The starting design is a 65-residue minibinder that rests two helices against an OstA-like protein from Bacteroidota. Every structure and outcome here comes from prediction, and none has been measured.

Target sequence: MKKIMTLLTLATFFGLTQTASAQTKSGDDITISSDKVVFDKDPQFICKQLIYNDKTHVMTLTDNVSLKTDKFEFADAGKVVYNEKTKKLIIYDCKGFTIDGKIVVKDNVSEVKTVEYTLGDDTVYLL

Starting design: MKIKAKIKKEKLKKIAKKLEKNGSDVEVDKKSGKLTVKAKSEEELLIIKFYLKIQGAEDVEHEIN

Computed backbone of the complex, before any changes:
Amino acid sequence: MKKIMTLLTLATFFGLTQTASAQTKSGDDITISSDKVVFDKDPQFICKQLIYNDKTHVMTLTDNVSLKTDKFEFADAGKVVYNEKTKKLIIYDCKGFTIDGKIVVKDNVSEVKTVEYTLGDDTVYLL
Amino acid sequence: MKIKAKIKKEKLKKIAKKLEKNGSDVEVDKKSGKLTVKAKSEEELLIIKFYLKIQGAEDVEHEIN
Repeated sequence: MKKIMTLLTLATFFGLTQTASAQTKSGDDITISSDKVVFDKDPQFICKQLIYNDKTHVMTLTDNVSLKTDKFEFADAGKVVYNEKTKKLIIYDCKGFTIDGKIVVKDNVSEVKTVEYTLGDDTVYLL
Repeated sequence: MKIKAKIKKEKLKKIAKKLEKNGSDVEVDKKSGKLTVKAKSEEELLIIKFYLKIQGAEDVEHEIN
């Protein structure tokens, strides 16, 4: 399997849609790395690394991840794993969240660090 | 590269405007709720696709052509 690696690293002080990024491709993975990976000025998500696996359809966001949807949002997490097929988000090292809906605690969780949310649902699960 | 999605009518205009303001070429069919966006790179494709997913867009697919 041929690996194609393209690395561009730029620091940007604009802090907006002009954020510089580096893209690499390794096997089935496409990786975007930057000081700030964002869509626009009023972002619905932020991270420092976004990894997409084209075979599994799994997207991974790492480092200071924030995300905002209609019913669920969080401002800081260590990693988010998103499965496009199931629409399920697993949020690791979640520092807190807001849900317009229900919270369900699974098992005997003594330290809640992992949160599970399916896009469009009104229920979040503490794992 | 193109991303196609179906978006609820009440969100369609807002999402299309945000994509256009961010420099994307956007086509909208108000009757069907379908939106088509051109992406200039795989990076832009992935970012826009995820944005649409978290906005609640359905049937989000991409075409390389």

The binder's second helix supplies most of the interface, laying Leu46, Ile47, Phe50 and Ile54 on a largely hydrophobic surface of the target's strands and an adjoining loop. Its first helix meets that loop at target Phe39 and Asp40. Each mutant is compared with the parent sequence, meaning the best design so far.

## Lys18Tyr

Lys18Tyr, in the first helix, is expected to hurt badly. Binder Lys18 lies against target Phe39 and Asp40, forms a salt bridge with Asp40 and hydrogen bonds to the backbone of Asp42. Tyrosine lacks the charge and flexibility that suit this acidic loop, a plausible cause, although the mutant cannot be placed reliably on the target. We keep lysine.

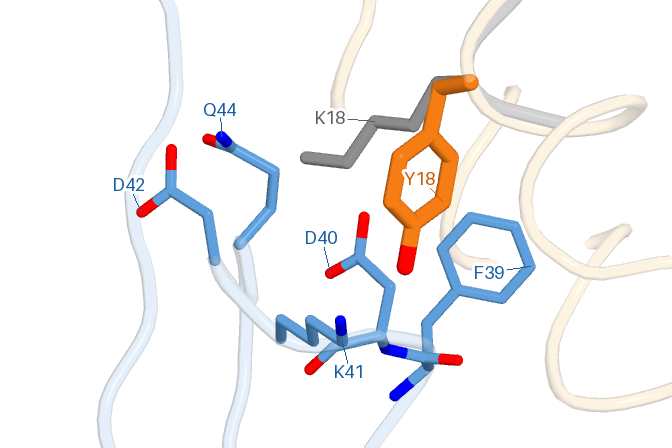
Lys18Tyr overlaid on the earlier pose near target Phe39, Asp40 and Asp42, with the old side chain gray, the new one orange and target residues blue. Dashes in these pictures mark polar contacts in a single prediction; a bond that most other predictions lack is treated as absent in the text.

## Lys49Ser and Phe50Leu

Together, Lys49Ser and Phe50Leu are expected to hurt severely. In the parent sequence, Lys49 pairs with target Glu84, while Phe50 sits among target Phe45, Met59, Leu61, Leu67 and Tyr82. Serine cannot make the salt bridge, and leucine offers less hydrophobic surface. With no dependable pose and two changes at once, we cannot assign blame. Neither is kept.

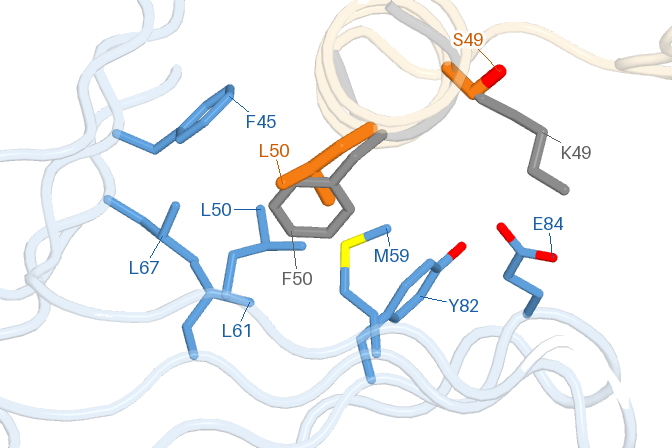
Lys49Ser and Phe50Leu with target Phe45, Met59, Leu61, Tyr82 and Glu84.

## Glu43Gln and Lys53Phe

Combining Glu43Gln with Lys53Phe should make little difference. Gln43 still touches target Ile32 but gives up glutamate's hydrogen bond to Ser21. Phe53 retains lysine's contact with target Tyr82 and adds Glu84. Elsewhere, binder Gln55 gains a hydrogen bond and Lys18 loses one. Gains and losses may cancel, and the parent sequence stands.

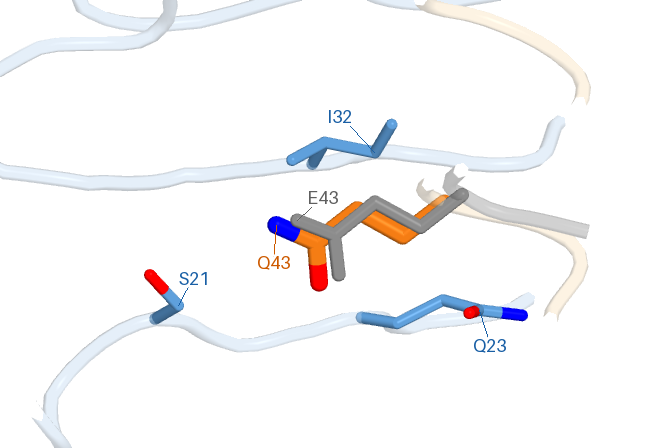
Glu43Gln beside target Ser21, Gln23 and Ile32.

## Leu19Arg and Glu43Asp

We expect Leu19Arg with Glu43Asp to hurt a great deal. Binder Leu19 ordinarily lies on target Phe39, so arginine brings charge into a hydrophobic contact, while aspartate shortens the side chain that reaches target Ser21. These are only possible explanations, because the mutant's position on the target is uncertain. Both mutations are dropped.

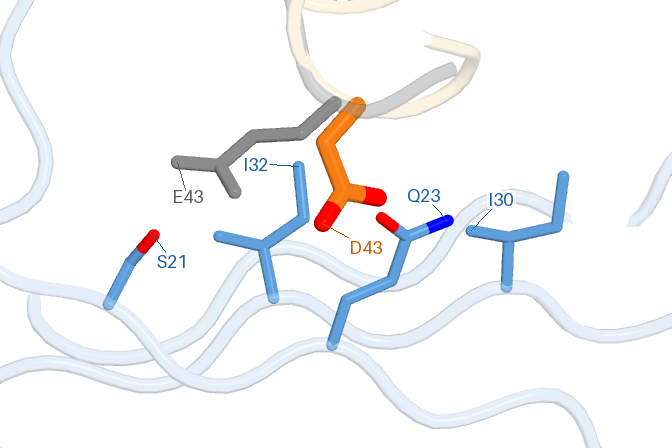
Glu43Asp superimposed on the earlier pose, with target Ser21, Gln23 and Ile32.

## Phe50Leu and Tyr51Trp

The pair Phe50Leu and Tyr51Trp is expected to hurt heavily. Binder Tyr51 rests on target Phe39 and Gln44, where a larger ring might not fit, and leucine reduces its neighbor's bulk in the hydrophobic patch. No trustworthy pose emerges, and the pair is rejected. Phe50Leu has yet to appear alone, so we cannot say that it is responsible.

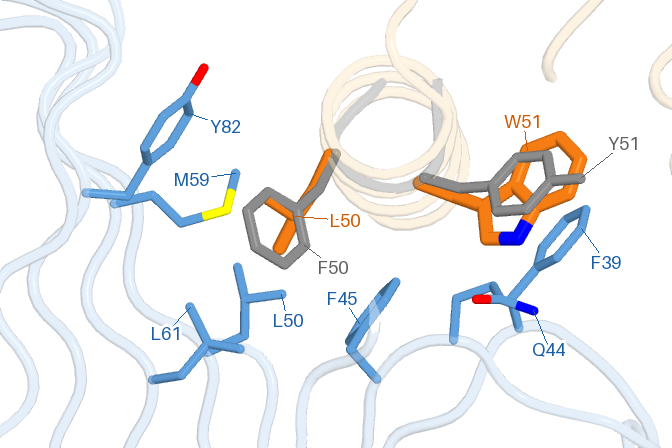
Phe50Leu and Tyr51Trp laid over the earlier pose, near target Phe39, Gln44, Phe45 and Met59.

## Asn22Arg and Lys53His

Asn22Arg together with Lys53His is expected to help greatly. Arg22 keeps asparagine's contact with target Phe39, though not with Asp40. His53 packs against target Tyr82 and Glu84 and hydrogen bonds to Tyr82, which lysine only touched. A compact polar ring seems well suited to this partly aromatic, partly charged edge.

The whole binder also shifts. Its Lys49 reaches target Met59 and its Tyr51 reaches Pro43, while the salt bridges from binder Lys11 to target Asp70 and from Lys18 to Asp40 disappear. The gain could come from either mutation or from the new seating. This mutant becomes the parent sequence.

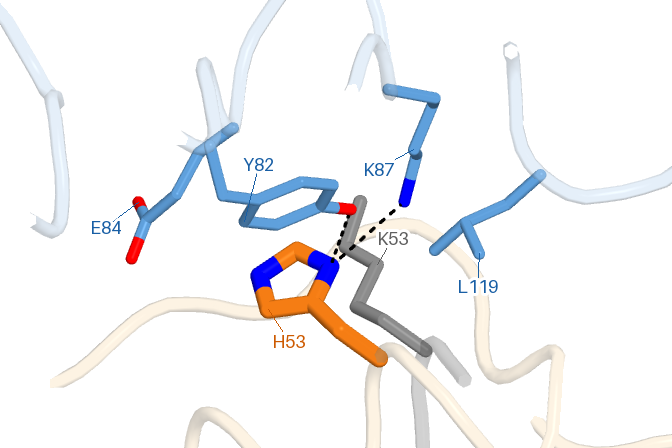
Lys53His with target Tyr82, Glu84 and Lys87.

## Tyr51Phe and Ile64Leu

With Tyr51Phe and Ile64Leu, we expect essentially no change. Phe51 meets target Phe39 and Pro43 just as tyrosine does, suggesting that the hydroxyl contributes little. Binder position 64, in a loop, has no consistent target contact with either residue. Binder Lys18 loses its hold on the target loop, with no evident net cost. Neither mutation is adopted.

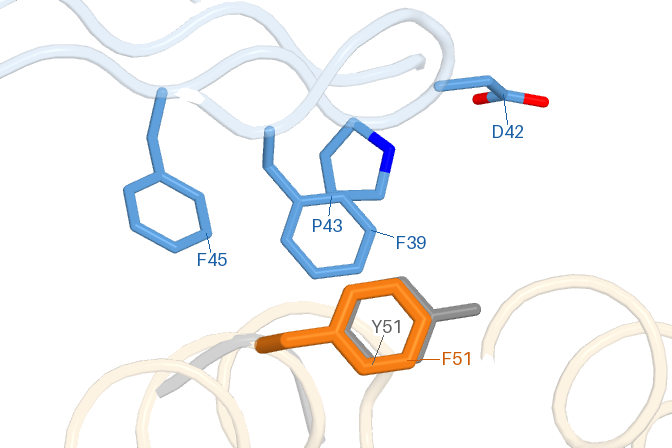
Tyr51Phe near target Phe39 and Pro43.

## Glu43Arg

Glu43Arg is expected to be neutral. In the shifted pose, binder Glu43 touches target Ser34, whereas arginine hydrogen bonds to Ser34 and the backbone of Lys36. New hydrogen bonds need not bring a gain, perhaps because water satisfies the same groups about as well. Glutamate stays.

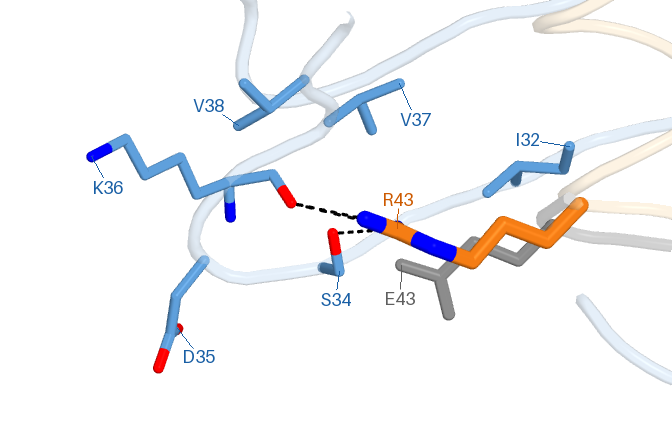
Glu43Arg beside target Ser34 and Lys36.

## Lys18Asn and Gln55Tyr

Lys18Asn paired with Gln55Tyr is expected to hurt. The shorter Asn18 only grazes target Lys41 and Asp42, losing lysine's contact with Phe39 and its hydrogen bond to the Lys41 backbone. Tyr55 lies against target Asp42 and Pro43 but lacks glutamine's hydrogen bond to the Asp42 backbone. Both mutations thus remove polar links to the same loop, which may explain the result. We discard them.

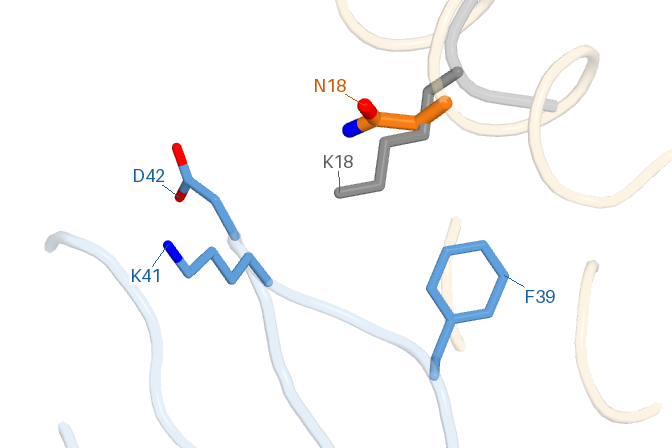
Lys18Asn with target Phe39, Lys41 and Asp42.

## Glu43Trp and Ile47Phe

Introducing Glu43Trp and Ile47Phe is expected to hurt considerably. Trp43 lies on target Ile32 instead of Ser34, and Phe47 adds target Phe45 to isoleucine's contacts with Val37 and Phe39. The contacts alone do not explain the loss, though two bulky rings a helical turn apart may be hard to accommodate. The parent sequence is unchanged.

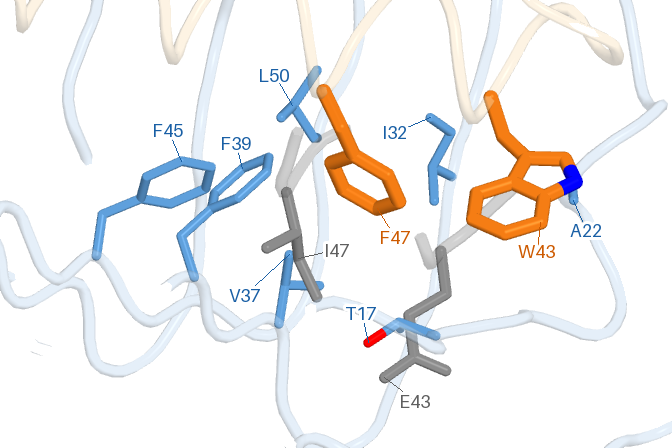
Glu43Trp and Ile47Phe near target Ile32, Val37, Phe39 and Phe45.

## Ile54Leu

On its own, Ile54Leu is expected to help. Binder Ile54 touches target Pro43 and Leu67, and leucine keeps both while reaching Phe45 and Leu119. The two residues are isomers, so shape is the likely reason: leucine branches farther from the backbone, carrying its bulk deeper into the hydrophobic patch. It also tends to favor helices. Leu54 joins the parent sequence.

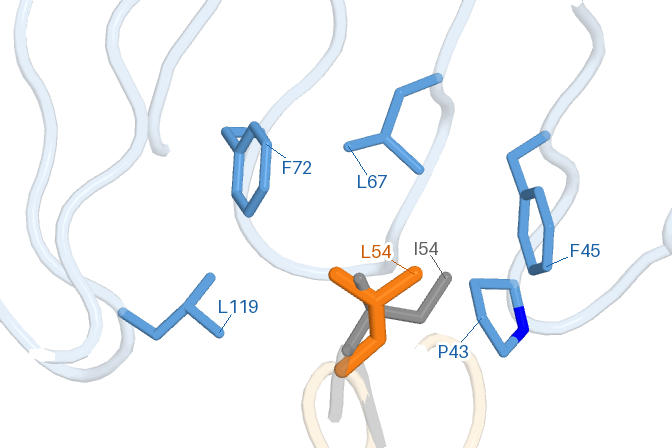
Ile54Leu among target Pro43, Phe45, Leu67 and Leu119.

## Glu43Gln

Glu43Gln alone should neither help nor hurt. The side chain moves from target Ile32, where glutamate now rests, to Ser34, and binder Glu42 and Leu46 lose touch with target Ile30. As with arginine, removing the negative charge at position 43 seems to matter little. The mutation is not retained.

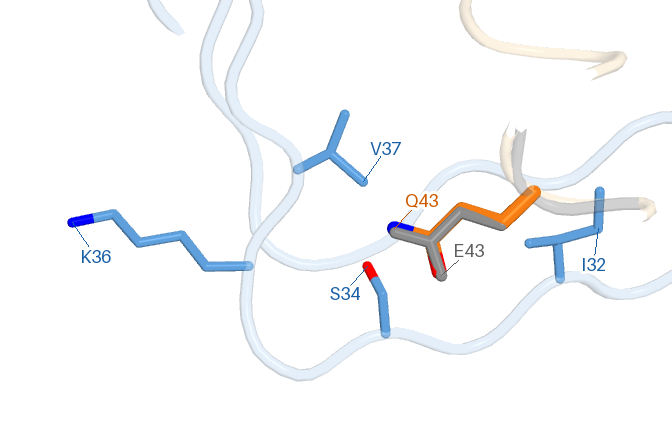
Glu43Gln with target Ile32 and Ser34.

## Leu46Val and Phe50Leu

The expected effect of Leu46Val with Phe50Leu is negligible. Val46 preserves leucine's contacts with target Ile30, Ile32, Leu50 and Tyr52. The binder's new Leu50 holds target Phe45, Met59 and Leu61 but no longer reaches Tyr82 or Leu89. Leucine is therefore tolerable here, so the earlier losses may reflect its partner mutations or the older parent sequence. We carry neither change forward.

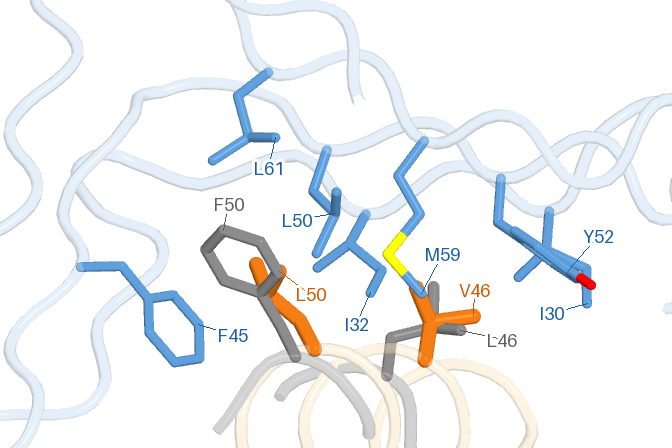
Leu46Val and Phe50Leu against target Ile30, Ile32, Phe45, Tyr52 and Met59.

## His53Leu and Leu54Ile

A mutant carrying His53Leu and Leu54Ile is expected to hurt sharply. In this parent sequence, His53 hydrogen bonds to target Tyr82, Glu84 and Lys87. Leucine still touches Tyr82 and Glu84, but its side chain cannot form such bonds. Ile54 withdraws from target Phe45, Leu67 and Leu119, keeping only Pro43. Undoing Ile54Leu probably explains part of the loss, and the missing hydrogen bonds may add to it. His53 and Leu54 stay.

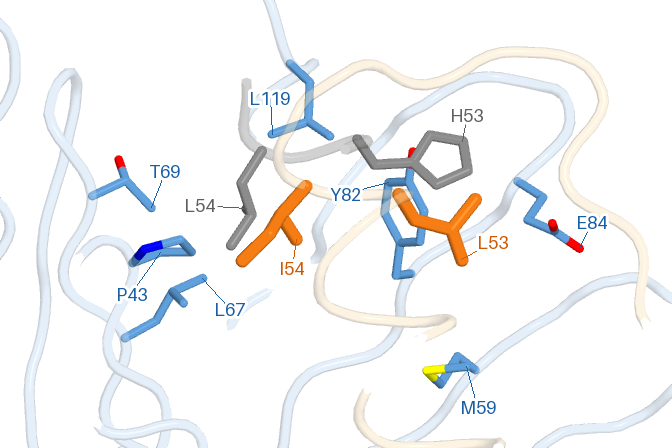
His53Leu and Leu54Ile near target Pro43, Leu67, Tyr82, Glu84 and Leu119.

## Glu43Gln and Phe50Leu

Glu43Gln plus Phe50Leu is expected to leave matters much as they are. Gln43 trades contact with target Ile32 for a hydrogen bond to Ser34. Binder Leu50 stays on target Phe45 and Met59 while losing Leu61, Tyr82 and Leu89. Since Glu43Gln is neutral alone, the smaller residue at position 50 appears to cost little. The parent sequence remains in place.

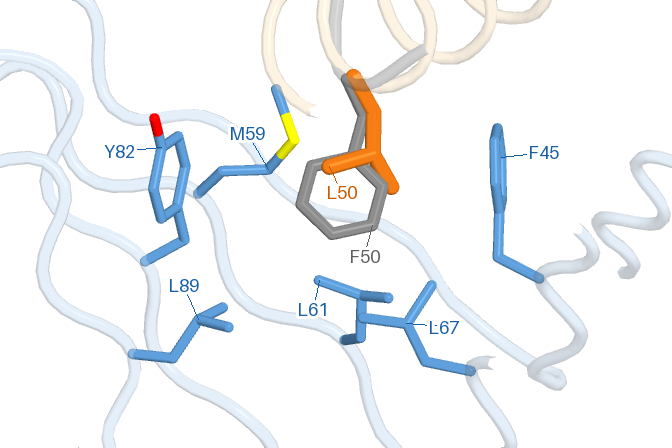
Phe50Leu with target Phe45, Met59, Leu61 and Tyr82.

## Leu46Val and Ile47Lys

We expect Leu46Val with Ile47Lys to help. Val46 again keeps leucine's partners. Lys47 retains isoleucine's contacts with target Phe39 and Phe45, exchanges Val37 for Ile32 and hydrogen bonds to the backbone of Val38. Lysine can serve both purposes because its hydrocarbon stem covers nonpolar surface while its amino group reaches a carbonyl.

Nearby, binder Lys18 swaps its backbone hydrogen bonds for the salt bridge with target Asp40, and Arg22 bonds to the Phe39 backbone. Lys47 is a tempting explanation, but neither mutation is tested alone. Both enter the parent sequence.

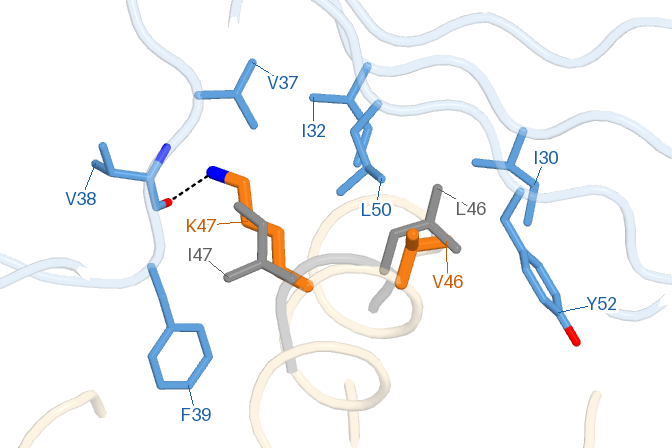
Leu46Val and Ile47Lys beside target Ile30, Ile32, Val38, Phe39 and Tyr52.

## Glu42Leu and Phe50Leu

No appreciable change is expected from Glu42Leu with Phe50Leu. Leu42 keeps glutamate's contact with target Ile30 but loses the salt bridge to Lys25. Binder Leu50 holds target Phe45, Met59 and Leu61, gains the target's own Leu50, and lets go of Leu67 and Tyr82. Covering the middle of this patch may be sufficient. Neither mutation is taken up.

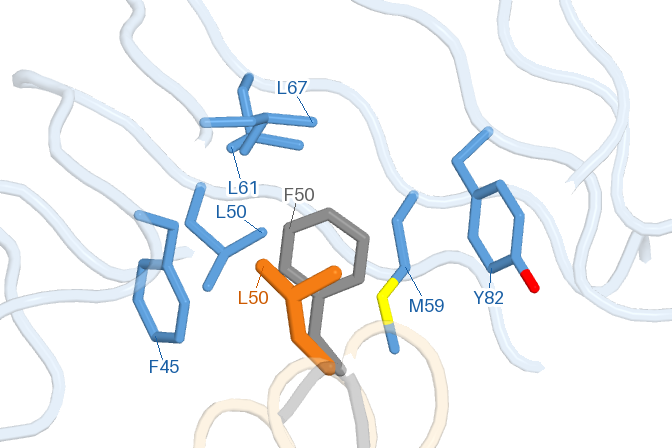
Phe50Leu among target Phe45, Leu50, Met59 and Leu61.

## Phe50Tyr

Phe50Tyr is expected to hurt. Tyrosine keeps the contacts with target Phe45, Met59, Leu61 and Tyr82 but loses Leu67. Leucine can lose that contact with no clear penalty, so the likelier problem is the hydroxyl, which enters hydrophobic surroundings without gaining a hydrogen bond to the target. Phenylalanine is retained.

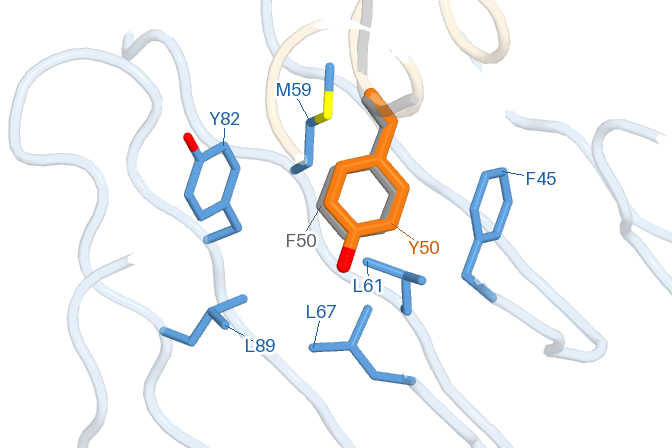
Phe50Tyr with target Phe45, Met59, Leu61, Leu67 and Tyr82.

## Glu42Lys

Glu42Lys is expected to have no real effect. Lysine still touches target Ile30, while glutamate's salt bridge with Lys25 disappears. Even reversing the charge is tolerated, suggesting that this pairing at the rim contributes little. We keep Glu42.

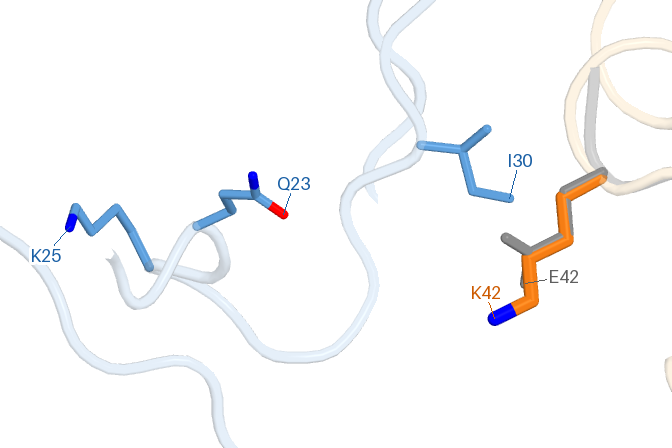
Glu42Lys near target Gln23, Lys25 and Ile30.

## What the predictions favor

The best design carries Asn22Arg, Leu46Val, Ile47Lys, Lys53His and Ile54Leu. It is expected to bind far better than the starting design, and its interface is modelled with confidence.

Final design: MKIKAKIKKEKLKKIAKKLEKRGSDVEVDKKSGKLTVKAKSEEELVKIKFYLHLQGAEDVEHEIN

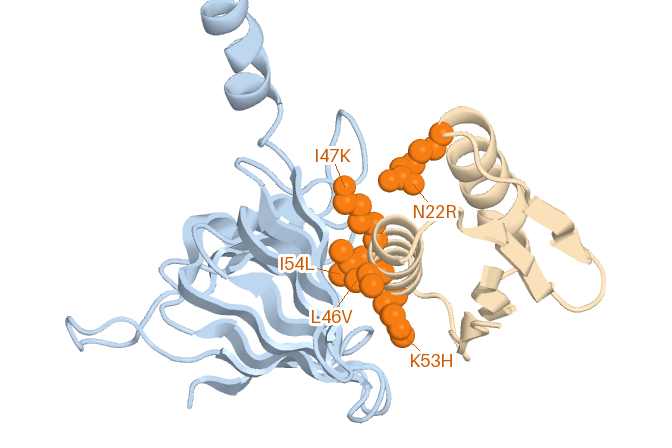
The final complex, with the target pale blue, the binder pale orange and side chains that differ from the start as orange spheres.

The predictions favor a helix with a well-fitted hydrophobic center. Binder position 50 needs a nonpolar side chain against target Phe45, Met59 and Leu61: phenylalanine works, and leucine is tolerated in the later designs. Leucine is preferred to isoleucine at position 54, beside target Phe45 and Leu67, while valine or leucine at 46 covers target Ile30, Ile32 and Tyr52.

Around that center, the favored side chains combine packing with polar bonds. Binder His53 meets target Tyr82 and Glu84, and Lys49 also pairs with Glu84. Binder Lys18, Arg22 and Lys47 engage the target loop from Val38 to Asp40, with Leu19 and Tyr51 resting on its Phe39. Most of these preferences come from paired mutations and are less certain individually. Charge at binder positions 42 and 43 appears to matter little.

The predictions argue against a hydroxyl at position 50 and against replacing Lys18 with tyrosine. They also discourage, as combinations, large rings at 43 and 47, shedding the hydrogen bonds at 18 and 55, and leucine at 53 with isoleucine at 54.